The target was small ribosomal subunit protein uS15.

Target sequence: MTVSKERKAELTAEFGATPQDTGNPRVQVAILTERIRELTEHMKSHQKDFHTRRGLLMLVGRRRRLLSYIKKNDILEYRELIAKLGIRDNIQ

Starting minibinder: GPVDVNLLLLRVFESMSRAVGRALGIRPEDVLDYLADTDDESPAVIRAVNDAFDAVMDAIRRSEQ

Predicted complex (target, then binder):
């Protein structure tokens, strides 16, 4: 896990209902977004291996599934979340 | 400056979904779920993923000239 304990606590407090709300889908999306950005920075060091690329796509897929779930339940919450995280709206 | 991460991911996702879907006979919209749910490391999957990333990075480099 590349996201520090301190950073996860910050994200849980910001996106969860309580500071202990680590299972909240919004918190999970925030953590995944952090991991995706870190892995993308790692890839800029010219590592062109399949496992790194697949790992990035798996994280993107997991985040997309969670965002789709959030959008289905509450479109306004979805829009707020993607705006806060700087994610493009590409969920159909 | 650094490569636009959002543009890279969008273009790789689109290209990879089409290529892997064709190679495996699955719908493009199912490809990420397939990769997340399986450890498929067949030559066809590896080639499609790598080709999609290479093509997108090449296109981005050309646009930055």
């Amino acid at each position: 896990m590349t996201v520090s304990k301190e950073r996860k606590a910050e994200l849980t407090a910001e996106f969860g209902a309580t500071p202990q709300d680590t299972g909240n889908p919004r918190v999970q999306v925030a953590i995944l977004t952090e991991r995706i950005r870190e892995l993308t920075e790692h890839m800029k060091s010219h590592q062109k291996d399949f496992h790194t690329r697949r790992g990035l796509l798996m994280l993107v897929g997991r985040r997309r599934r969670l965002l789709s779930y959030i959008k289905k339940n509450d479109i306004l919450e979805y829009r707020e979340l993607i705006a806060k995280l700087g994610i493009r709206d590409n969920i159909q | 400056g650094p490569v636009d991460v959002n543009l890279l991911l969008l273009r790789v996702f689109e290209s990879m979904s089409r290529a892997v879907g064709r190679a495996l006979g699955i719908r493009p919209e199912d490809v990420l779920d397939y990769l997340a749910d399986t450890d498929d490391e067949s030559p066809a999957v590896i080639r499609a993923v790598n080709d999609a990333f290479d093509a997108v990075m090449d296109a981005i480099r050309r646009s930055e000239q």

Every structure and every effect on binding described here came from computation, and none was measured.

## Mutant 1: L9F

L9F enlarged a leucine in the binder's first helix that rested on target Leu56. The mutation was predicted to be tolerated, and the starting design remained the running best. Phe9 also reached target Ile36, Thr40 and Val60, so there seemed to be room for a ring but no net reward.

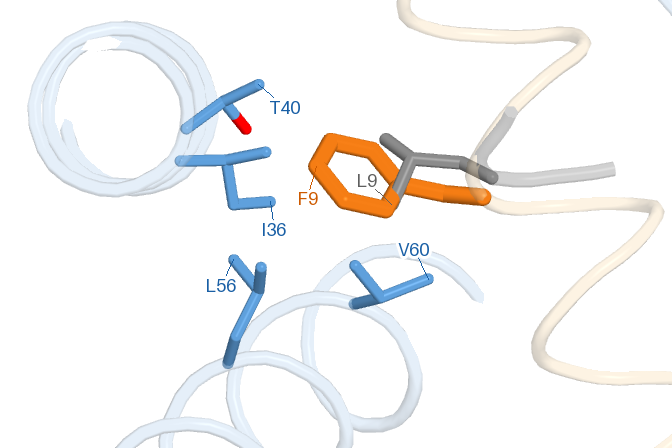
L9F near target Ile36, Thr40, Leu56 and Val60, with the old side chain gray, the new one orange and target residues blue. Dashes in these pictures mark polar contacts in a single prediction; the description keeps to bonds found in a majority of the models.

## Mutant 2: N50W

In the binder's third helix, N50W replaced an asparagine that hydrogen-bonded to target Arg53. This mutant was predicted to bind worse and was set aside. It could not be placed reliably on the target, perhaps because a bulky indole could not reproduce the small amide's hydrogen bonding.

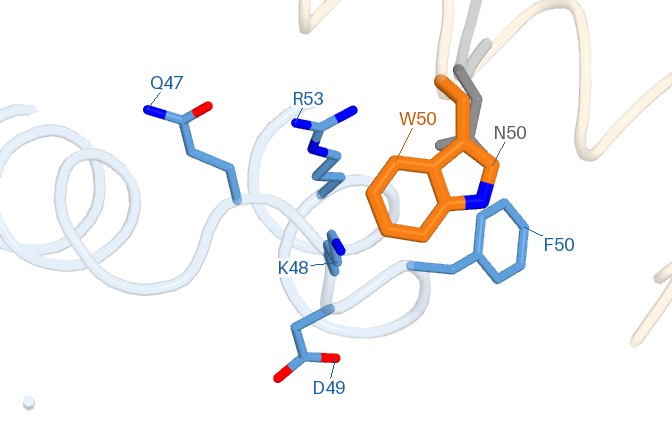
N50W with target Asp49, Phe50 and Arg53.

## Mutant 3: E41I

E41I put a hydrophobic residue in the loop between the binder's second and third helices, where glutamate lay against target Phe50. It came out level in the prediction and was not kept. Ile41 touched target Phe50 and Arg54, while binder Asp39 lost its salt bridge to Arg54. Gains and losses may have cancelled.

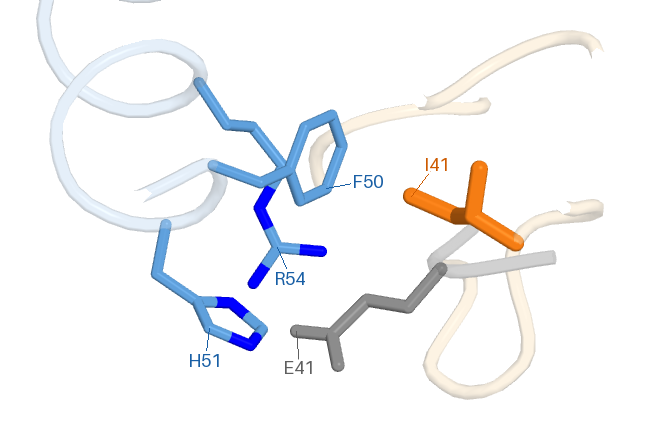
E41I beside target Phe50, His51 and Arg54.

## Mutant 4: E41H

E41H exchanged the same glutamate, still against target Phe50, for histidine. It was predicted to boost binding greatly, giving a new running best. His41 leaned on target His51, and farther away, binder Asn6 hydrogen-bonded to target Arg63 while binder Leu10 met target Arg64. The benefit may have come from a broader resettling of the interface.

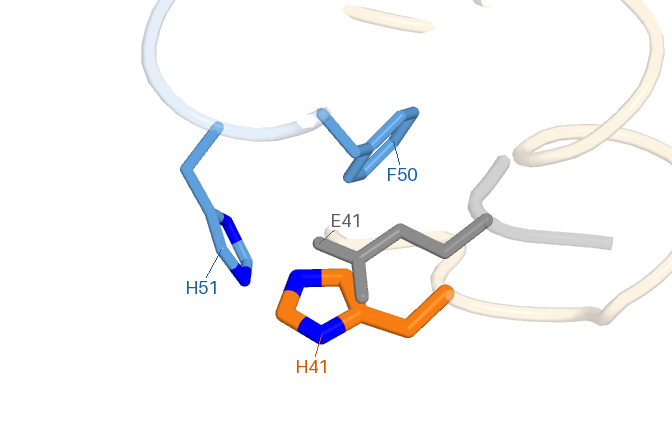
E41H next to target Phe50 and His51.

## Mutant 5: L32T

Leu32, in the binder's second helix, sat against target Met58, Gly61 and Arg65, and L32T made it smaller and more polar. The mutation was predicted to be severely damaging and was dropped. No dependable complex emerged. Glycine leaves a hollow on a helix surface, and leucine probably filled the one at target Gly61 better than threonine could.

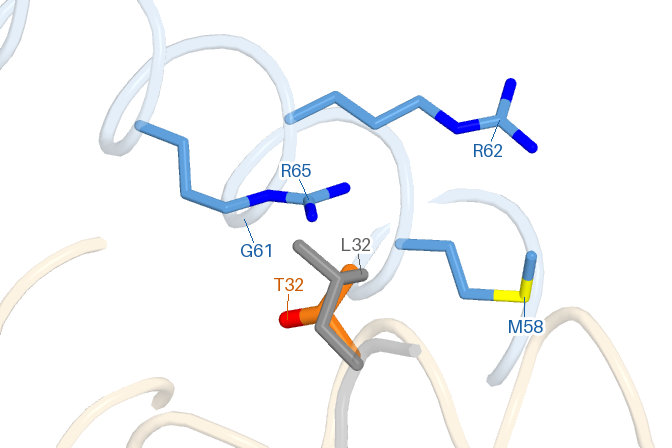
L32T with target Met58, Gly61, Arg62 and Arg65.

## Mutant 6: D39G+H41E

In the binder's loop, D39G+H41E removed an aspartate that now had no lasting target contact and returned His41, which touched target His51, to glutamate. The pair came out ahead in the prediction and became the running best. Gly39 only grazed target Arg54, while Glu41 lay on target Phe50 and hydrogen-bonded to His51.

This design differed from the start by D39G alone, so histidine was evidently dispensable. Glycine may have helped by loosening the loop or removing a negative charge near binder Glu41.

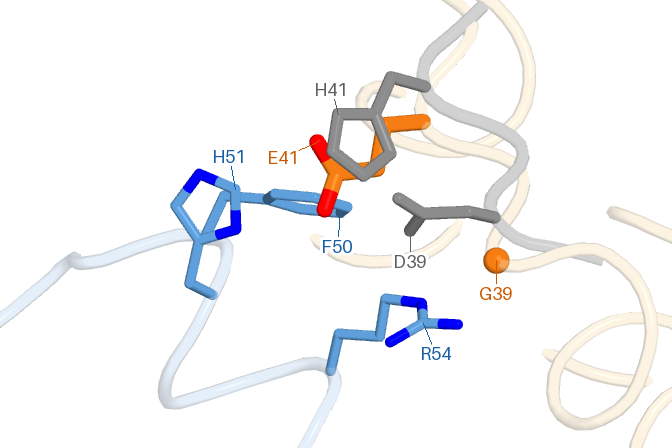
D39G+H41E near target Phe50, His51 and Arg54.

## Mutant 7: L32A

L32A cut back the binder leucine nestled among target Met58, Gly61, Arg62 and Arg65. The mutant was predicted to bind far worse, so leucine stayed. Ala32 reached only Gly61, and the first helix lost contacts with target Arg63, Arg64 and Ile87. Leucine's bulk seemed to steady the interface well beyond its own site.

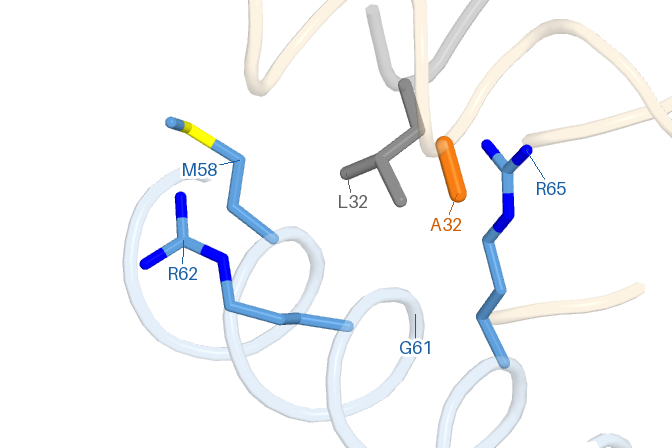
L32A facing target Met58, Gly61, Arg62 and Arg65.

## Mutant 8: E29Y

E29Y placed tyrosine in the binder's second helix, where glutamate just brushed target Arg65. It came out far behind in the prediction and was discarded. Tyr29 touched target Gln92 and made a backbone hydrogen bond with Arg64, but the binder shifted, parting its Leu9 from target Val60 and its Leu10 from Arg64. The new contacts apparently could not repay the disturbed packing.

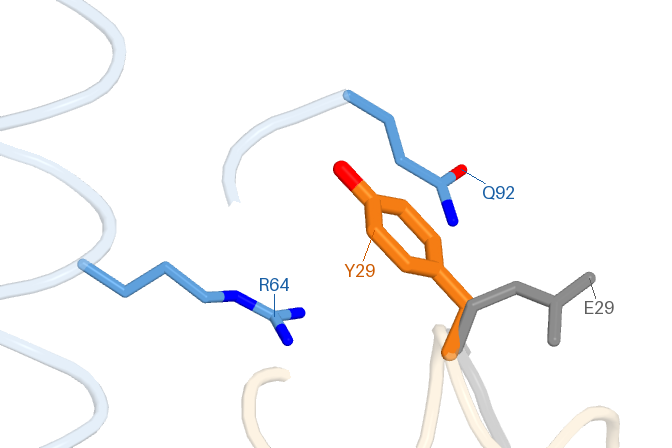
E29Y with target Arg64 and Gln92, the old binder overlaid on the new pose.

## Mutant 9: F53M

F53M replaced a ring in the binder's third helix that pressed on target Met43, Arg53 and Leu57. Predicted to be advantageous, it joined the running best. Met53 kept those partners and added target Leu56, while binder Met57 reached target Met43. A flexible hydrophobic chain probably followed this surface better than a rigid ring.

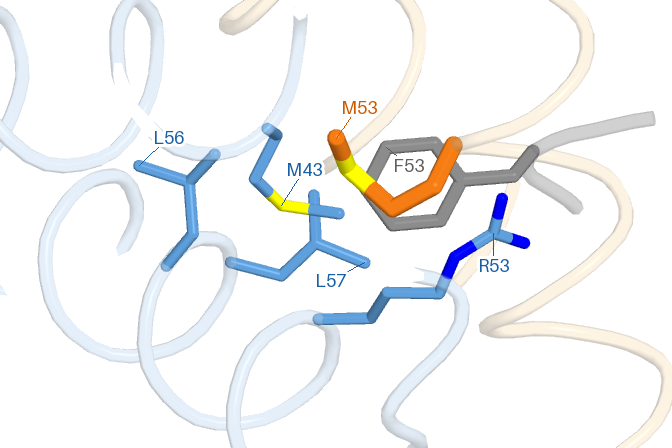
F53M among target Met43, Arg53, Leu56 and Leu57.

## Mutant 10: L32W

L32W enlarged the binder leucine lying on target Met58, Gly61 and Arg62. It was predicted to diminish binding sharply and was not adopted. The modelling settled on no trustworthy arrangement, possibly because tryptophan was too large for so shallow a hollow.

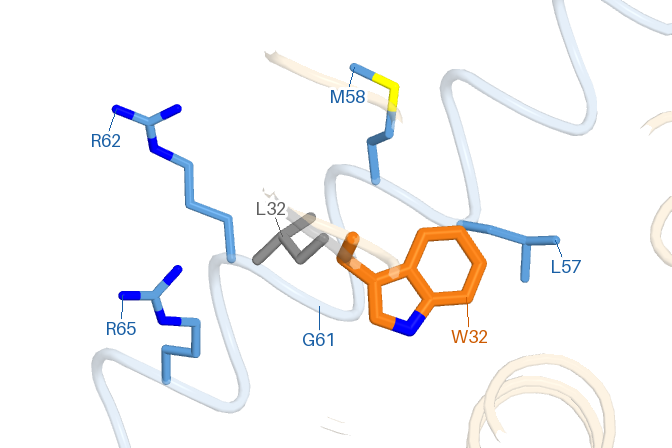
L32W with target Leu57, Met58, Gly61, Arg62 and Arg65.

## Mutant 11: L32V

L32V offered a shorter hydrophobic side chain where binder Leu32 met target Met58, Gly61 and Arg62. The prediction put it far behind the running best, which stood. Val32 touched target Leu57, Met58 and Gly61 but missed Arg62, and first-helix contacts with target Val60, Arg63 and Arg64 fell away. Leucine's length and shape seemed to matter along with its hydrophobicity.

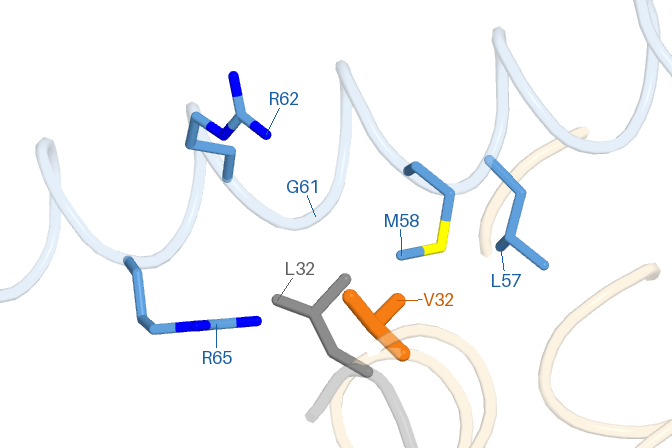
L32V beside target Leu57, Met58, Gly61 and Arg62.

## Mutant 12: M57F

M57F introduced a ring in the binder's third helix, where methionine touched target Met43 and Lys44. Predicted binding was essentially unchanged, and methionine was retained. Phe57 had the same partners, although binder Met53 lost touch with target Met43. Either hydrophobic side chain appeared to serve.

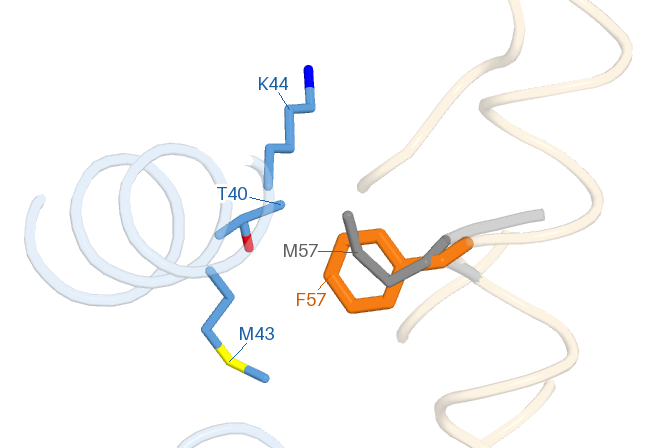
M57F near target Thr40, Met43 and Lys44.

## Mutant 13: L9V+D33W

L9V+D33W shortened binder Leu9, which covered target Leu56 and Val60, and replaced binder Asp33, which formed a salt bridge with target Arg65. Together the mutations were predicted to be highly damaging, and neither was kept. The binder's position was left uncertain. Reduced packing, the lost charge pair or tryptophan's bulk could each have contributed, but their effects could not be separated.

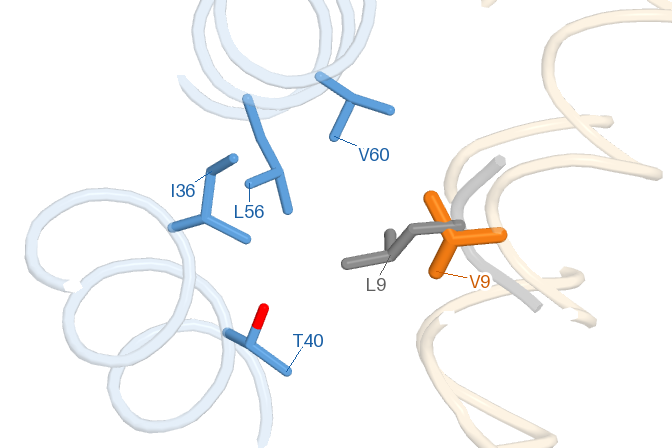
L9V overlaid on the earlier design's pose, with target Ile36, Thr40, Leu56 and Val60.

## Mutant 14: L32W+M53E

L32W+M53E changed both binder Leu32, on target Met58, Gly61 and Arg62, and binder Met53, on target Met43, Arg53, Leu56 and Leu57. This mutant was predicted to bind much worse and was rejected. It yielded no reliable structure of the complex. Burying a charge among hydrophobic residues may have been costly, but L32W alone had already been a large setback, so the part played by M53E remained unknown.

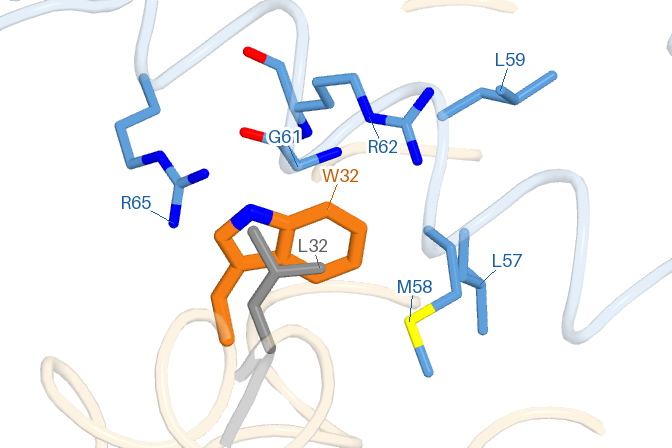
L32W from the double mutant, with target Met58, Gly61 and Arg62.

## Mutant 15: V12G

V12G removed a side chain in the binder's first helix that only skimmed target Leu57. The mutation was predicted to boost binding and was carried forward. Gly12 likewise hardly met Leu57. Elsewhere, binder Asp4 gained a hydrogen bond to target Asn90 and binder Glu41 a salt bridge to target Arg54, while other contacts were lost. The local contacts did not explain the gain.

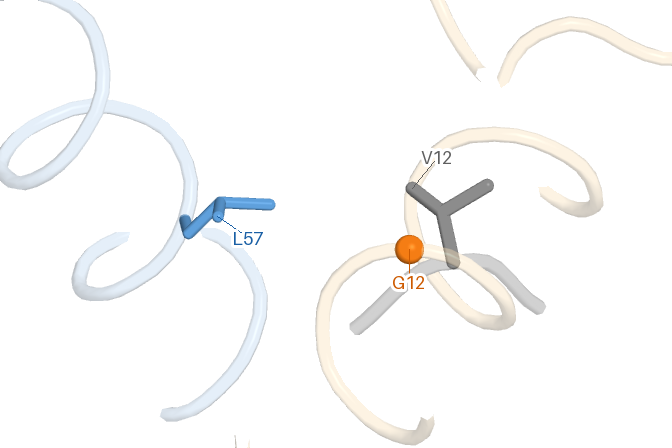
V12G opposite target Leu57.

## Mutant 16: R61K

R61K preserved the positive charge of an arginine in the binder's third helix that had no consistent target partner. It was predicted to be tolerated without benefit, leaving the running best unchanged. Lys61 hydrogen-bonded to target Gln47, but such a bond at the rim probably competed with water and added little.

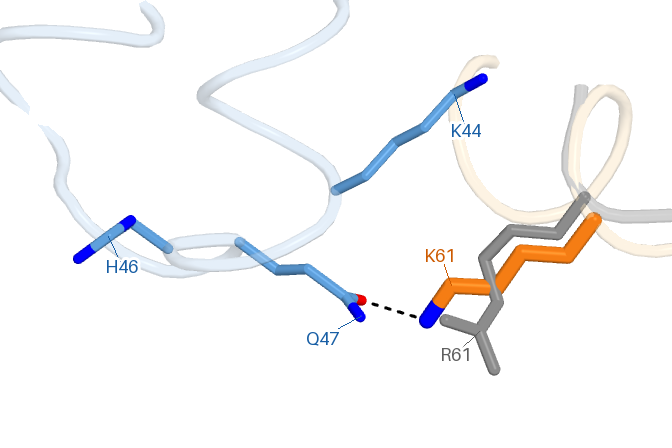
R61K near target Lys44, His46 and Gln47.

## What the predictions favored

The best design overall carried V12G+D39G+F53M and was predicted to bind far better than the start.

Final sequence: GPVDVNLLLLRGFESMSRAVGRALGIRPEDVLDYLADTGDESPAVIRAVNDAMDAVMDAIRRSEQ

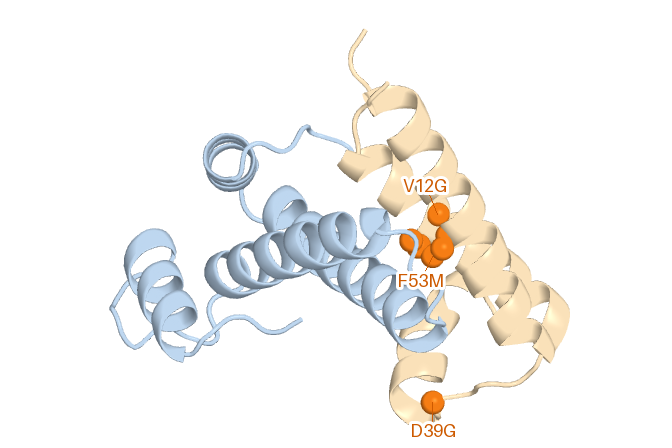
The final complex, with the target pale blue, the binder pale orange and V12G+D39G+F53M marked by orange spheres.

The clearest preference was for leucine at binder position 32, over target Met58, Gly61 and Arg62. Nearby, the predictions favored flexible methionine over phenylalanine at binder position 53. Together with binder Leu9, Phe13 and Met16, it covered the target's hydrophobic patch of Leu56, Leu57 and Val60, while binder Ile46 and Val49 covered target Phe50. Binder positions 9 and 57 accepted phenylalanine without gain, and glycine was preferred at 12 and 39, which scarcely touched the target.

Around this core, the target's basic residues met acids and amides. Binder Glu14, Asp33, Glu41, Asp54 and Glu64 paired with target Arg64, Arg65, Arg54, Arg53 and Lys44, respectively, though most of these pairs were never tested individually. Binder Asn6 and Asn50 hydrogen-bonded to target Arg63 and Arg53.

The predictions thus favored a closely fitted hydrophobic core with a polar, largely acidic rim. They argued against smaller or much larger residues at binder position 32, tyrosine at 29, tryptophan at 50, and the combination L9V+D33W.